# Substitutions in a nanobody against a DUF3010 protein

Target, a DUF3010 domain-containing protein from Gammaproteobacteria: MKICAVELRSNEAVICLLSKSNGLFDIPECRAQKFIMQDSLNNEEMKKFQQTFQKLLNDYNVDRVVIRTRETRGKFAGSAVGFKLEAALQLIDGVEVDFMTNQEIKERLKRNPLGIEFRATGLRQFQEAAFMTGYAYLSK

Starting nanobody: QVQLVESGGGLVQAGGSLRLSCAASGSISSFNAMGWYRQAPGKQRELVAAIYKDGSIKYADSVKGRFTLSRDNAKNTVYLQMNSLKPEDTAVYYCNVFDRSLYWGQGTQVTVSS

This is the structural model for those sequences.
């Protein structure tokens, strides 16, 4: 199964492709590491974000998108722009979107630690949260 | 597909030395990281030493000055020279290779008696 793990932060969607097949964990090559929304009040920018993301999912044969949840209320609530991007991803035709809470991620990583330093992945440092979300999702 | 062959583990007295070897075989276009991790009973696996694609080497603080990681590029092999061994170095030592996929060796036991 190949997934696109997503961390939504500020006005960005940070991504990482991950797959697991026959117990072998793999980080597929990907042309993009993040998408930035400059103006979420611009209808064409929102449509372009969705279309660009859908094209990436199709081009890499991604089976599903996995999004790290964020609080909707309170001191630590996620950004409004981030929730708009989340909704745009959920509305992509023909793609399945799953969610991982911080608690679920923590519990799965405790049972199935990565076992290596993140640097060994070769990913950018800003992708760590997205990667750990996807790794936890695939580790059940 | 990569296979990792570890050797050099065993029983040694405190203050002694061991040299671990890990030979990588199979089809590897490049390594992003190669190195050694260890796991003592009841503890999580921890980094011992790793060499990264840019040639830099990282050591765990607990082994700096005592352990030396080296690589033989011609043989696709990394070595871990372990000097001044202590009982707390007792663990299963795992070779690790990351290219696009994550590979682990089967592990080799190192036991340091006082």
């Amino acid at each position: 199964m190949k997934i696109c793990a997503v961390e939504l932060r500020s006005n960005e969607a940070v991504i990482c492709l991950l797959s697991k097949s026959n117990g072998l964990f793999d980080i597929p090559e990907c042309r993009a590491q993040k998408f930035i929304m400059q103006d979420s009040l611009n209808n064409e920018e929102m449509k372009k974000f969705q279309q660009t993301f859908q094209k990436l999912l199709n081009d890499y044969n991604v089976d599903r998108v996995v999004i790290r949840t964020r609080e909707t209320r309170g001191k630590f609530a996620g950004s409004a722009v981030g929730f708009k991007l989340e909704a745009a991803l959920q509305l992509i035709d023909g793609v399945e979107v799953d969610f991982m809470t911080n608690q679920e991620i923590k519990e799965r990583l405790k049972r199935n630690p990565l076992g290596i330093e993140f640097r060994a992945t070769g990913l950018r440092q800003f992708q760590e949260a997205a990667f750990m979300t996807g790794y936890a999702y695939l580790s059940k | 597909q990569v296979q990792l062959v570890e050797s050099g583990g065993g029983l040694v007295q405190a203050g002694g030395s061991l040299r671990l070897s890990c030979a990588a075989s199979g089809s590897i276009s490049s390594f992003n990281a190669m190195g050694w991790y260890r796991q003592a009973p009841g503890k999580q696996r921890e980094l011992v030493a790793a060499i990264y694609k840019d040639g830099s080497i990282k050591y765990a603080d607990s082994v700096k000055g005592r352990f030396t990681l080296s690589r033989d590029n011609a043989k696709n092999t990394v070595y871990l020279q372990m000097n001044s061994l202590k009982p707390e170095d007792t663990a299963v030592y795992y070779c690790n290779v990351f290219d696009r996929s994550l590979y682990w060796g089967q592990g080799t036991q190192v036991t340091v008696s006082s």

The target site combines a strand and loop, Leu24 to Glu29, with a loop and helical segment, Leu114 to Gly122. Numbering is sequential along each chain, without an antibody scheme. All structures and binding effects here are computed predictions, not experimental findings.

Every substitution is in the binder, and each mutant is compared with the parent sequence, the best design so far.

## Asn32Arg/Ala33Ser

In CDR1, Asn32 rests against target Gly122, and Ala33 against target Ala120. With Asn32Arg/Ala33Ser, does the binder hold on any differently?

Result: Yes, it is predicted to hold better, and this becomes the parent sequence. Arg32 hydrogen-bonds to the target backbone at Ile27 and Thr121, and Ser33 at Ala120. Bridging both target segments probably helps, though this mutant cannot separate the two substitutions.

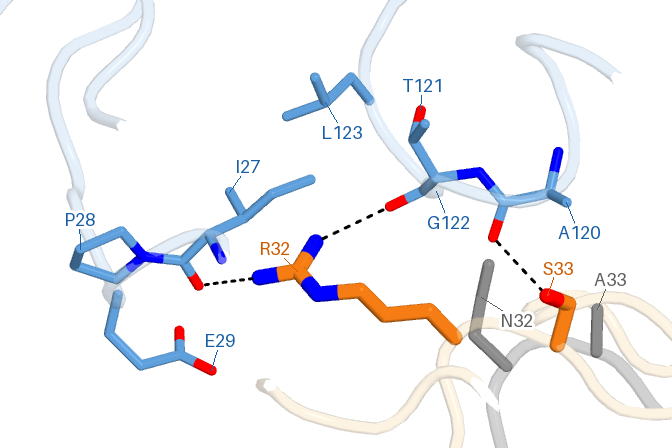
Asn32Arg/Ala33Ser near target Ile27, Ala120 and Thr121, with old side chains gray, new ones orange and target residues blue. Throughout, dashed lines are the polar contacts of just the one model drawn; only those that persist from model to model count as bonds in the text.

## Lys53Asp/Phe98Tyr

Lys53 in CDR2 has no steady contact, while Phe98 in CDR3 meets target Phe25, Ile27, Ile116 and Thr121. Does Lys53Asp/Phe98Tyr gain or lose affinity?

Result: It loses much of its predicted affinity. The mutant cannot be placed reliably, so contacts offer no explanation, and either substitution could be responsible.

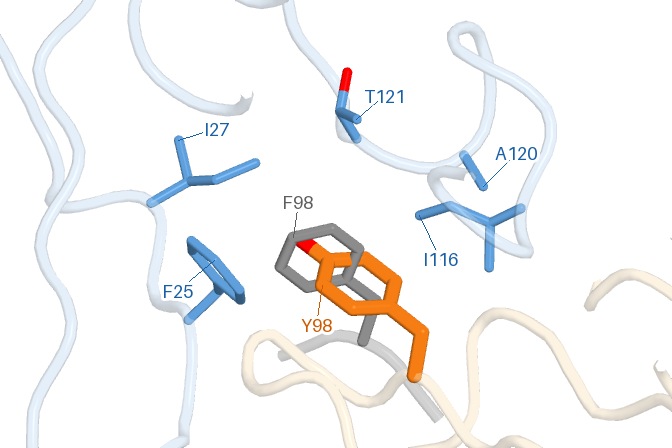
Phe98Tyr near target Phe25, Ile27 and Ile116.

## Phe98Val

Binder Phe98 still faces that largely nonpolar patch. Does Phe98Val weaken or strengthen binding?

Result: It strengthens modelled binding and is carried forward. Val98 only grazes target Ile116, Ala120 and Thr121, but binder Tyr37 gains a hydrogen bond to the backbone of target Glu117, which binder Leu47 now also touches. Removing the bulky ring may let the framework settle closer.

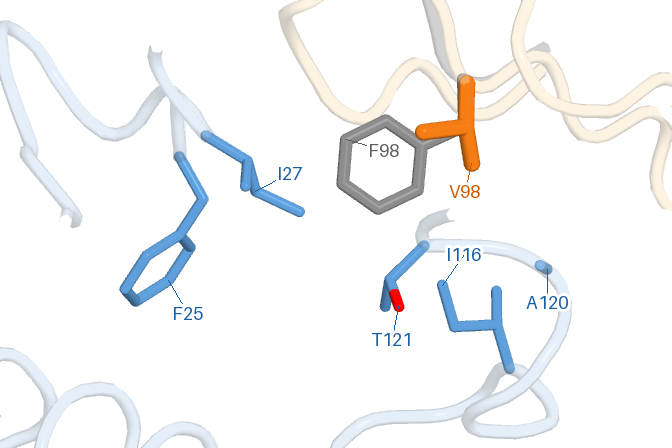
Phe98Val near target Ile116, Ala120 and Thr121.

## Arg32Asn

Binder Arg32 now pairs with target Glu29 while bonding to the target backbone at Ile27 and Thr121. Would Arg32Asn leave binding unaffected?

Result: No, predicted binding drops, so arginine stays. Asn32 keeps the bond to target Thr121 but loses Ile27 and Glu29. The shorter, neutral side chain apparently cannot span both segments.

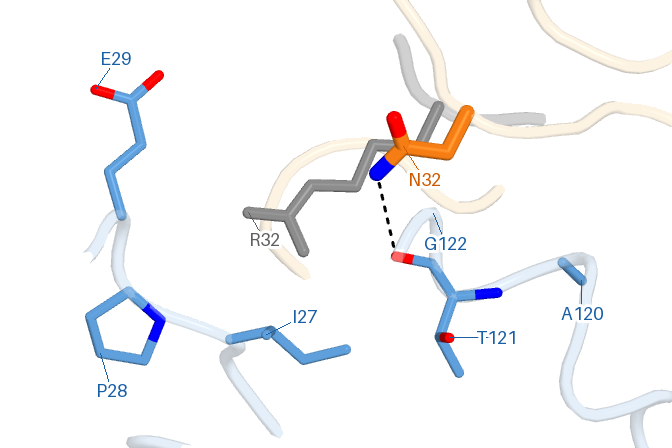
Arg32Asn near target Ile27, Glu29 and Thr121.

## Arg32Asn/Lys58Ser

Arg32 forms a salt bridge with target Glu29, as Lys58 in CDR2 does with target Glu117. Is complex formation favoured or disfavoured by Arg32Asn/Lys58Ser?

Result: Disfavoured in the model, and neither substitution is kept. Both salt bridges disappear, and Ser58 merely brushes target Arg119. Since Arg32Asn is costly alone, the effect of Lys58Ser is unclear.

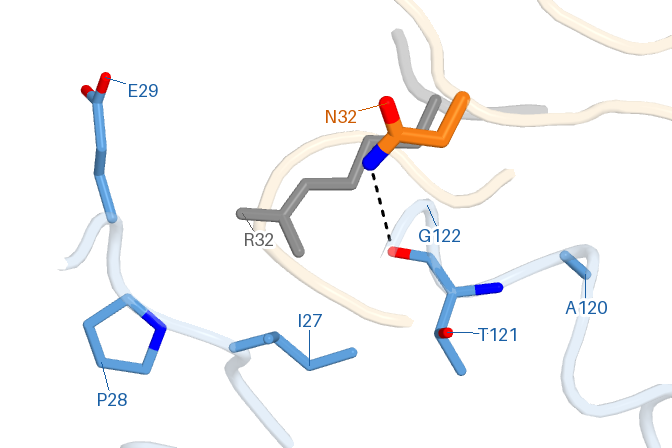
Arg32Asn beside target Glu29, Thr121 and Gly122.

## Ser33Tyr/Ser101Gly

Ser33 bonds to the backbone of target Ala120, while Ser101 in CDR3 touches target Leu24 and hydrogen-bonds to Asp26. Does Ser33Tyr/Ser101Gly change the binder's hold?

Result: Yes, the predicted hold is far weaker, and the parent sequence stands. Tyr33 trades the backbone bond for one to target Glu117, Gly101 scarcely reaches the target strand, and binder Arg32 loses some packing. Crowding by tyrosine or the loss of a side chain at 101 could be responsible.

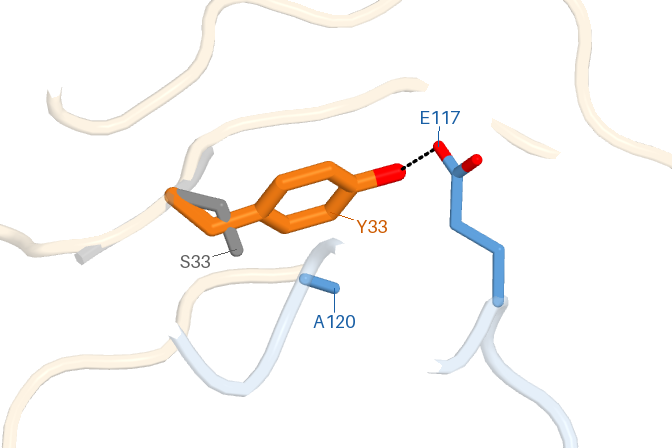
Ser33Tyr near target Glu117 and Ala120.

## Ser56Thr/Ser101Phe

Ser56 in CDR2 hydrogen-bonds to target Arg119, and Ser101 to target Asp26. Does Ser56Thr/Ser101Phe gain or lose affinity?

Result: It gains predicted affinity and becomes the parent sequence. Both hydrogen bonds go: Thr56 only skims target Arg119, while Phe101 lies against target Leu24 and Asp26. The ring's broader cover of the strand may outweigh those losses, though neither substitution is tested alone.

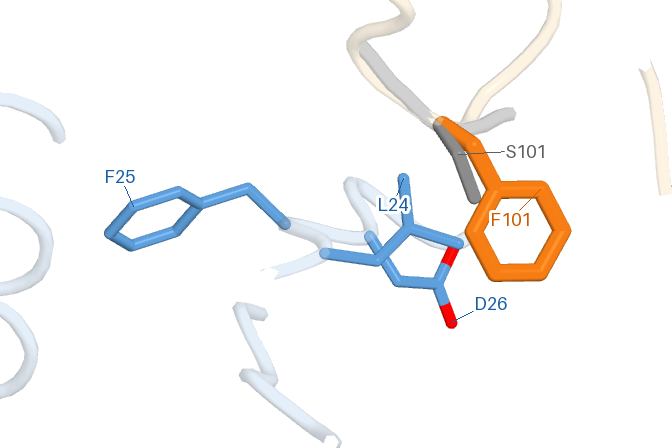
Ser101Phe near target Leu24, Phe25 and Asp26.

## Arg32Phe/Arg100Asn

Arg32 pairs with target Glu29. Arg100 in CDR3 pairs with target Asp26, touches Pro28 and bonds backbone to backbone with Ile27. Does Arg32Phe/Arg100Asn weaken or strengthen binding?

Result: It greatly weakens predicted binding and is dropped. No dependable bound arrangement emerges, so the loss of two positive charges facing acidic residues is only a plausible cause.

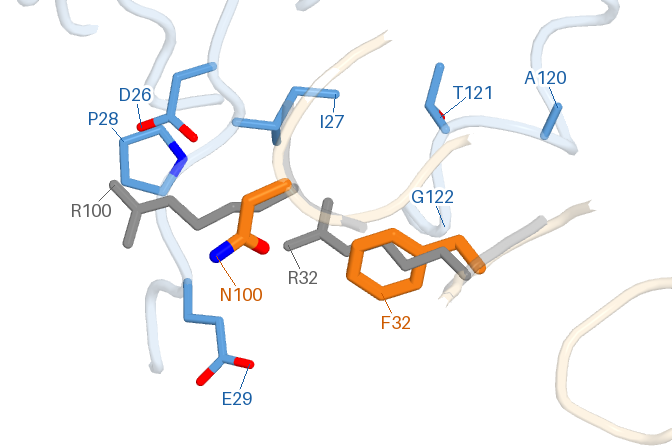
Arg32Phe/Arg100Asn near target Asp26, Ile27 and Glu29.

## Asp54Glu/Leu102Ile

Asp54 in CDR2 forms a salt bridge with target Arg119. Leu102 in CDR3 bonds backbone to backbone with target Phe25 and nestles against Phe25, Ile27 and Ile116. Would Asp54Glu/Leu102Ile leave binding unaffected?

Result: Yes, computed binding is essentially unaffected, and the parent sequence stays. Glu54 and Ile102 preserve these contacts, probably because charge and hydrophobic character are conserved.

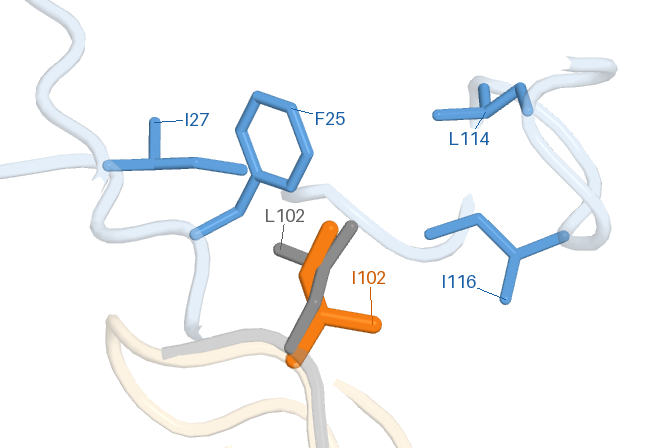
Leu102Ile near target Phe25, Ile27 and Ile116.

## Tyr52Asp

Tyr52 in CDR2 lies against target Arg119 and Ala120 and hydrogen-bonds to Glu117. Is complex formation favoured or disfavoured by Tyr52Asp?

Result: Strongly disfavoured in the prediction, so it is discarded. Asp52 gains a salt bridge with target Arg119, but binder Asp54 loses its own. The ring's packing and the backbone bond made by binder Ser33 also vanish, suggesting real losses in exchange for a merely relocated charge pair.

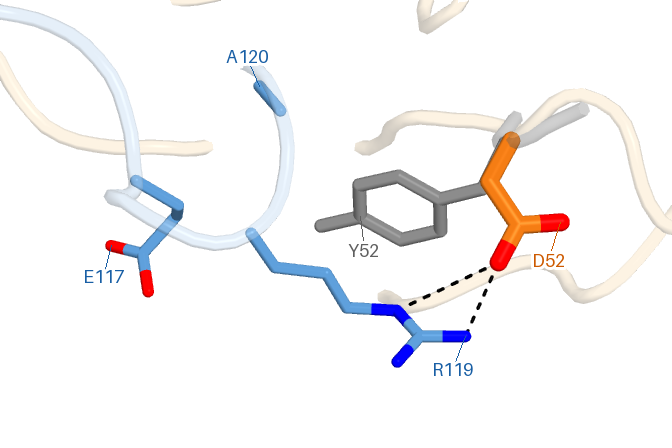
Tyr52Asp near target Glu117, Arg119 and Ala120.

## Tyr52Phe/Tyr103Ile

Tyr52 offers the target both a ring and a hydroxyl, and Tyr103 in CDR3 touches target Leu24. With Tyr52Phe/Tyr103Ile, does the binder hold on differently?

Result: Yes, it is predicted to hold better, and both substitutions are kept. Phe52 still covers target Arg119 and Ala120 without bonding to Glu117, while Ile103 hardly reaches target Leu24. The hydroxyl seems dispensable, but these contacts do not explain the gain.

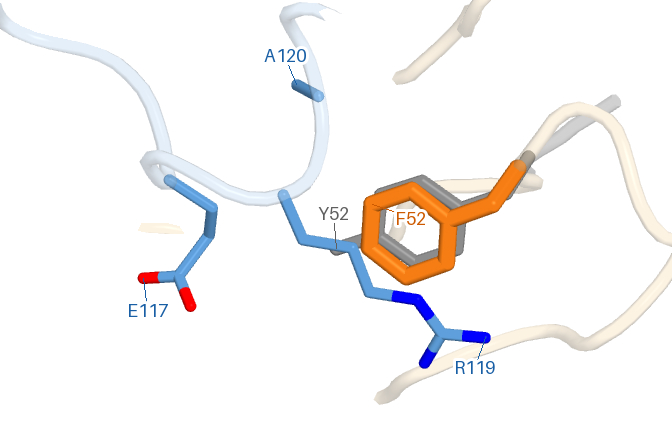
Tyr52Phe near target Glu117, Arg119 and Ala120.

## Arg32Gly/Leu102Gly

Arg32 links both target segments, while Leu102 bonds to the backbone of target Phe25 and touches Ile116. Does Arg32Gly/Leu102Gly gain or lose affinity?

Result: Predicted affinity falls sharply, and the parent sequence stands. The mutant's placement is uncertain. Glycine removes side chains and loosens loops, either of which might matter.

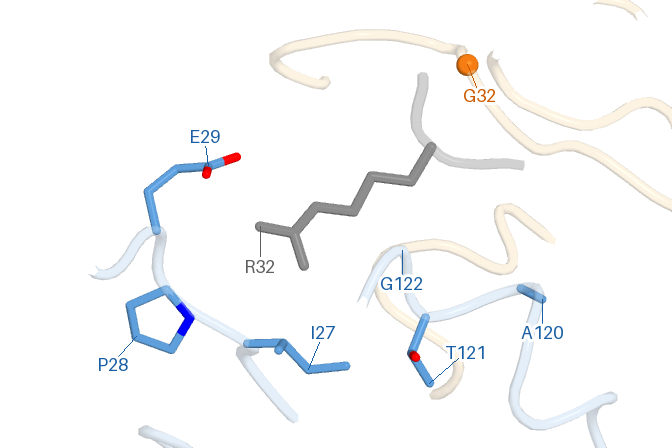
Arg32Gly, overlaid on the parent's pose, near target Ile27, Glu29 and Thr121.

## Arg32Leu

Arg32 makes polar contacts with target Ile27, Glu29 and Thr121. Does Arg32Leu weaken or strengthen binding?

Result: It weakens modelled binding severely and is not kept. Leu32 touches only target Gly122. Nonpolar bulk apparently cannot replace arginine's reach, charge and hydrogen-bond donors.

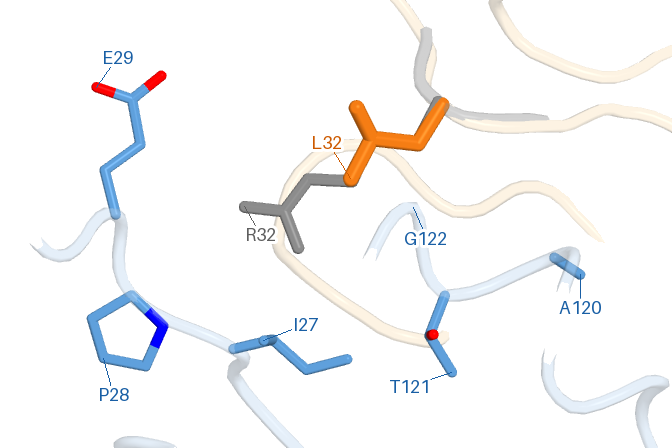
Arg32Leu near target Ile27, Glu29 and Gly122.

## Arg100Thr

Arg100 pairs with target Asp26, touches Pro28 and shares a backbone bond with Ile27. Would Arg100Thr leave binding unaffected?

Result: Yes, predicted binding is about the same, and the parent sequence is retained. Thr100 keeps the backbone bond and hydrogen-bonds to target Asp26, as the backbone of binder Phe101 now does too. These bonds may offset the lost salt bridge.

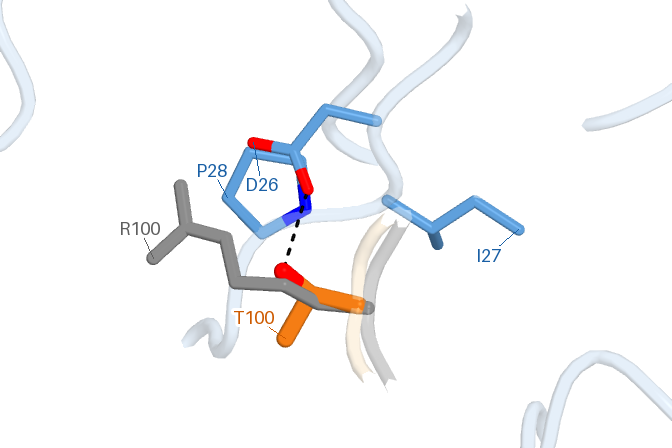
Arg100Thr near target Asp26, Ile27 and Pro28.

## Arg32Asn/Phe101Gly

Arg32 reaches target Ile27, Glu29 and Thr121, and Phe101 covers target Leu24 and Asp26. Is complex formation favoured or disfavoured by Arg32Asn/Phe101Gly?

Result: Strongly disfavoured in the model, so neither is kept. Asn32 contacts only target Thr121 and Gly122, and Gly101 just grazes the strand. The drop exceeds that of Arg32Asn alone in an earlier parent sequence, suggesting that the ring contributes.

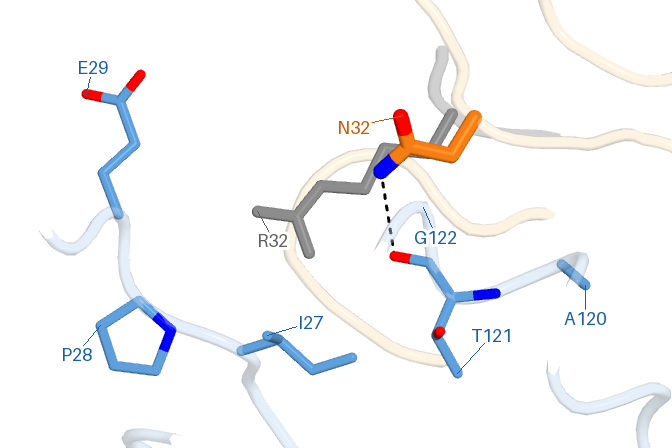
Arg32Asn beside target Ile27, Thr121 and Gly122.

## The final design and what the target wants

The best design carries Asn32Arg/Ala33Ser/Tyr52Phe/Ser56Thr/Phe98Val/Ser101Phe/Tyr103Ile. It is predicted to bind far better than the start, with a confidently modelled interface.

Final sequence: QVQLVESGGGLVQAGGSLRLSCAASGSISSFRSMGWYRQAPGKQRELVAAIFKDGTIKYADSVKGRFTLSRDNAKNTVYLQMNSLKPEDTAVYYCNVVDRFLIWGQGTQVTVSS

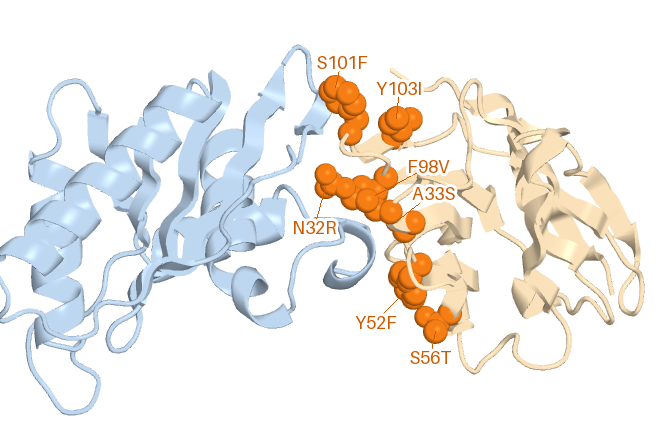
The final complex, with the target pale blue, the binder pale orange and substituted side chains as orange spheres.

The predictions most clearly favour arginine at binder position 32, joining both target segments and pairing with target Glu29. They also favour a compact valine at 98 and an aromatic ring at 52, over target Arg119 and Ala120. Binder Ser33 and Phe101 appear useful, though both are tested only alongside other substitutions.

Binder positions 100 and 102 bond to the target through their backbones and tolerate threonine and isoleucine, respectively. Binder Asp54 and Lys58 complement the charges of target Arg119 and Glu117, while framework Tyr37 and Trp104 rest on target Ile116.

The predictions argue against shorter, uncharged residues at binder position 32 and aspartate at 52. Less certainly, because the evidence comes from double mutants, they discourage tyrosine at 33 or 98 and glycine at 101 or 102.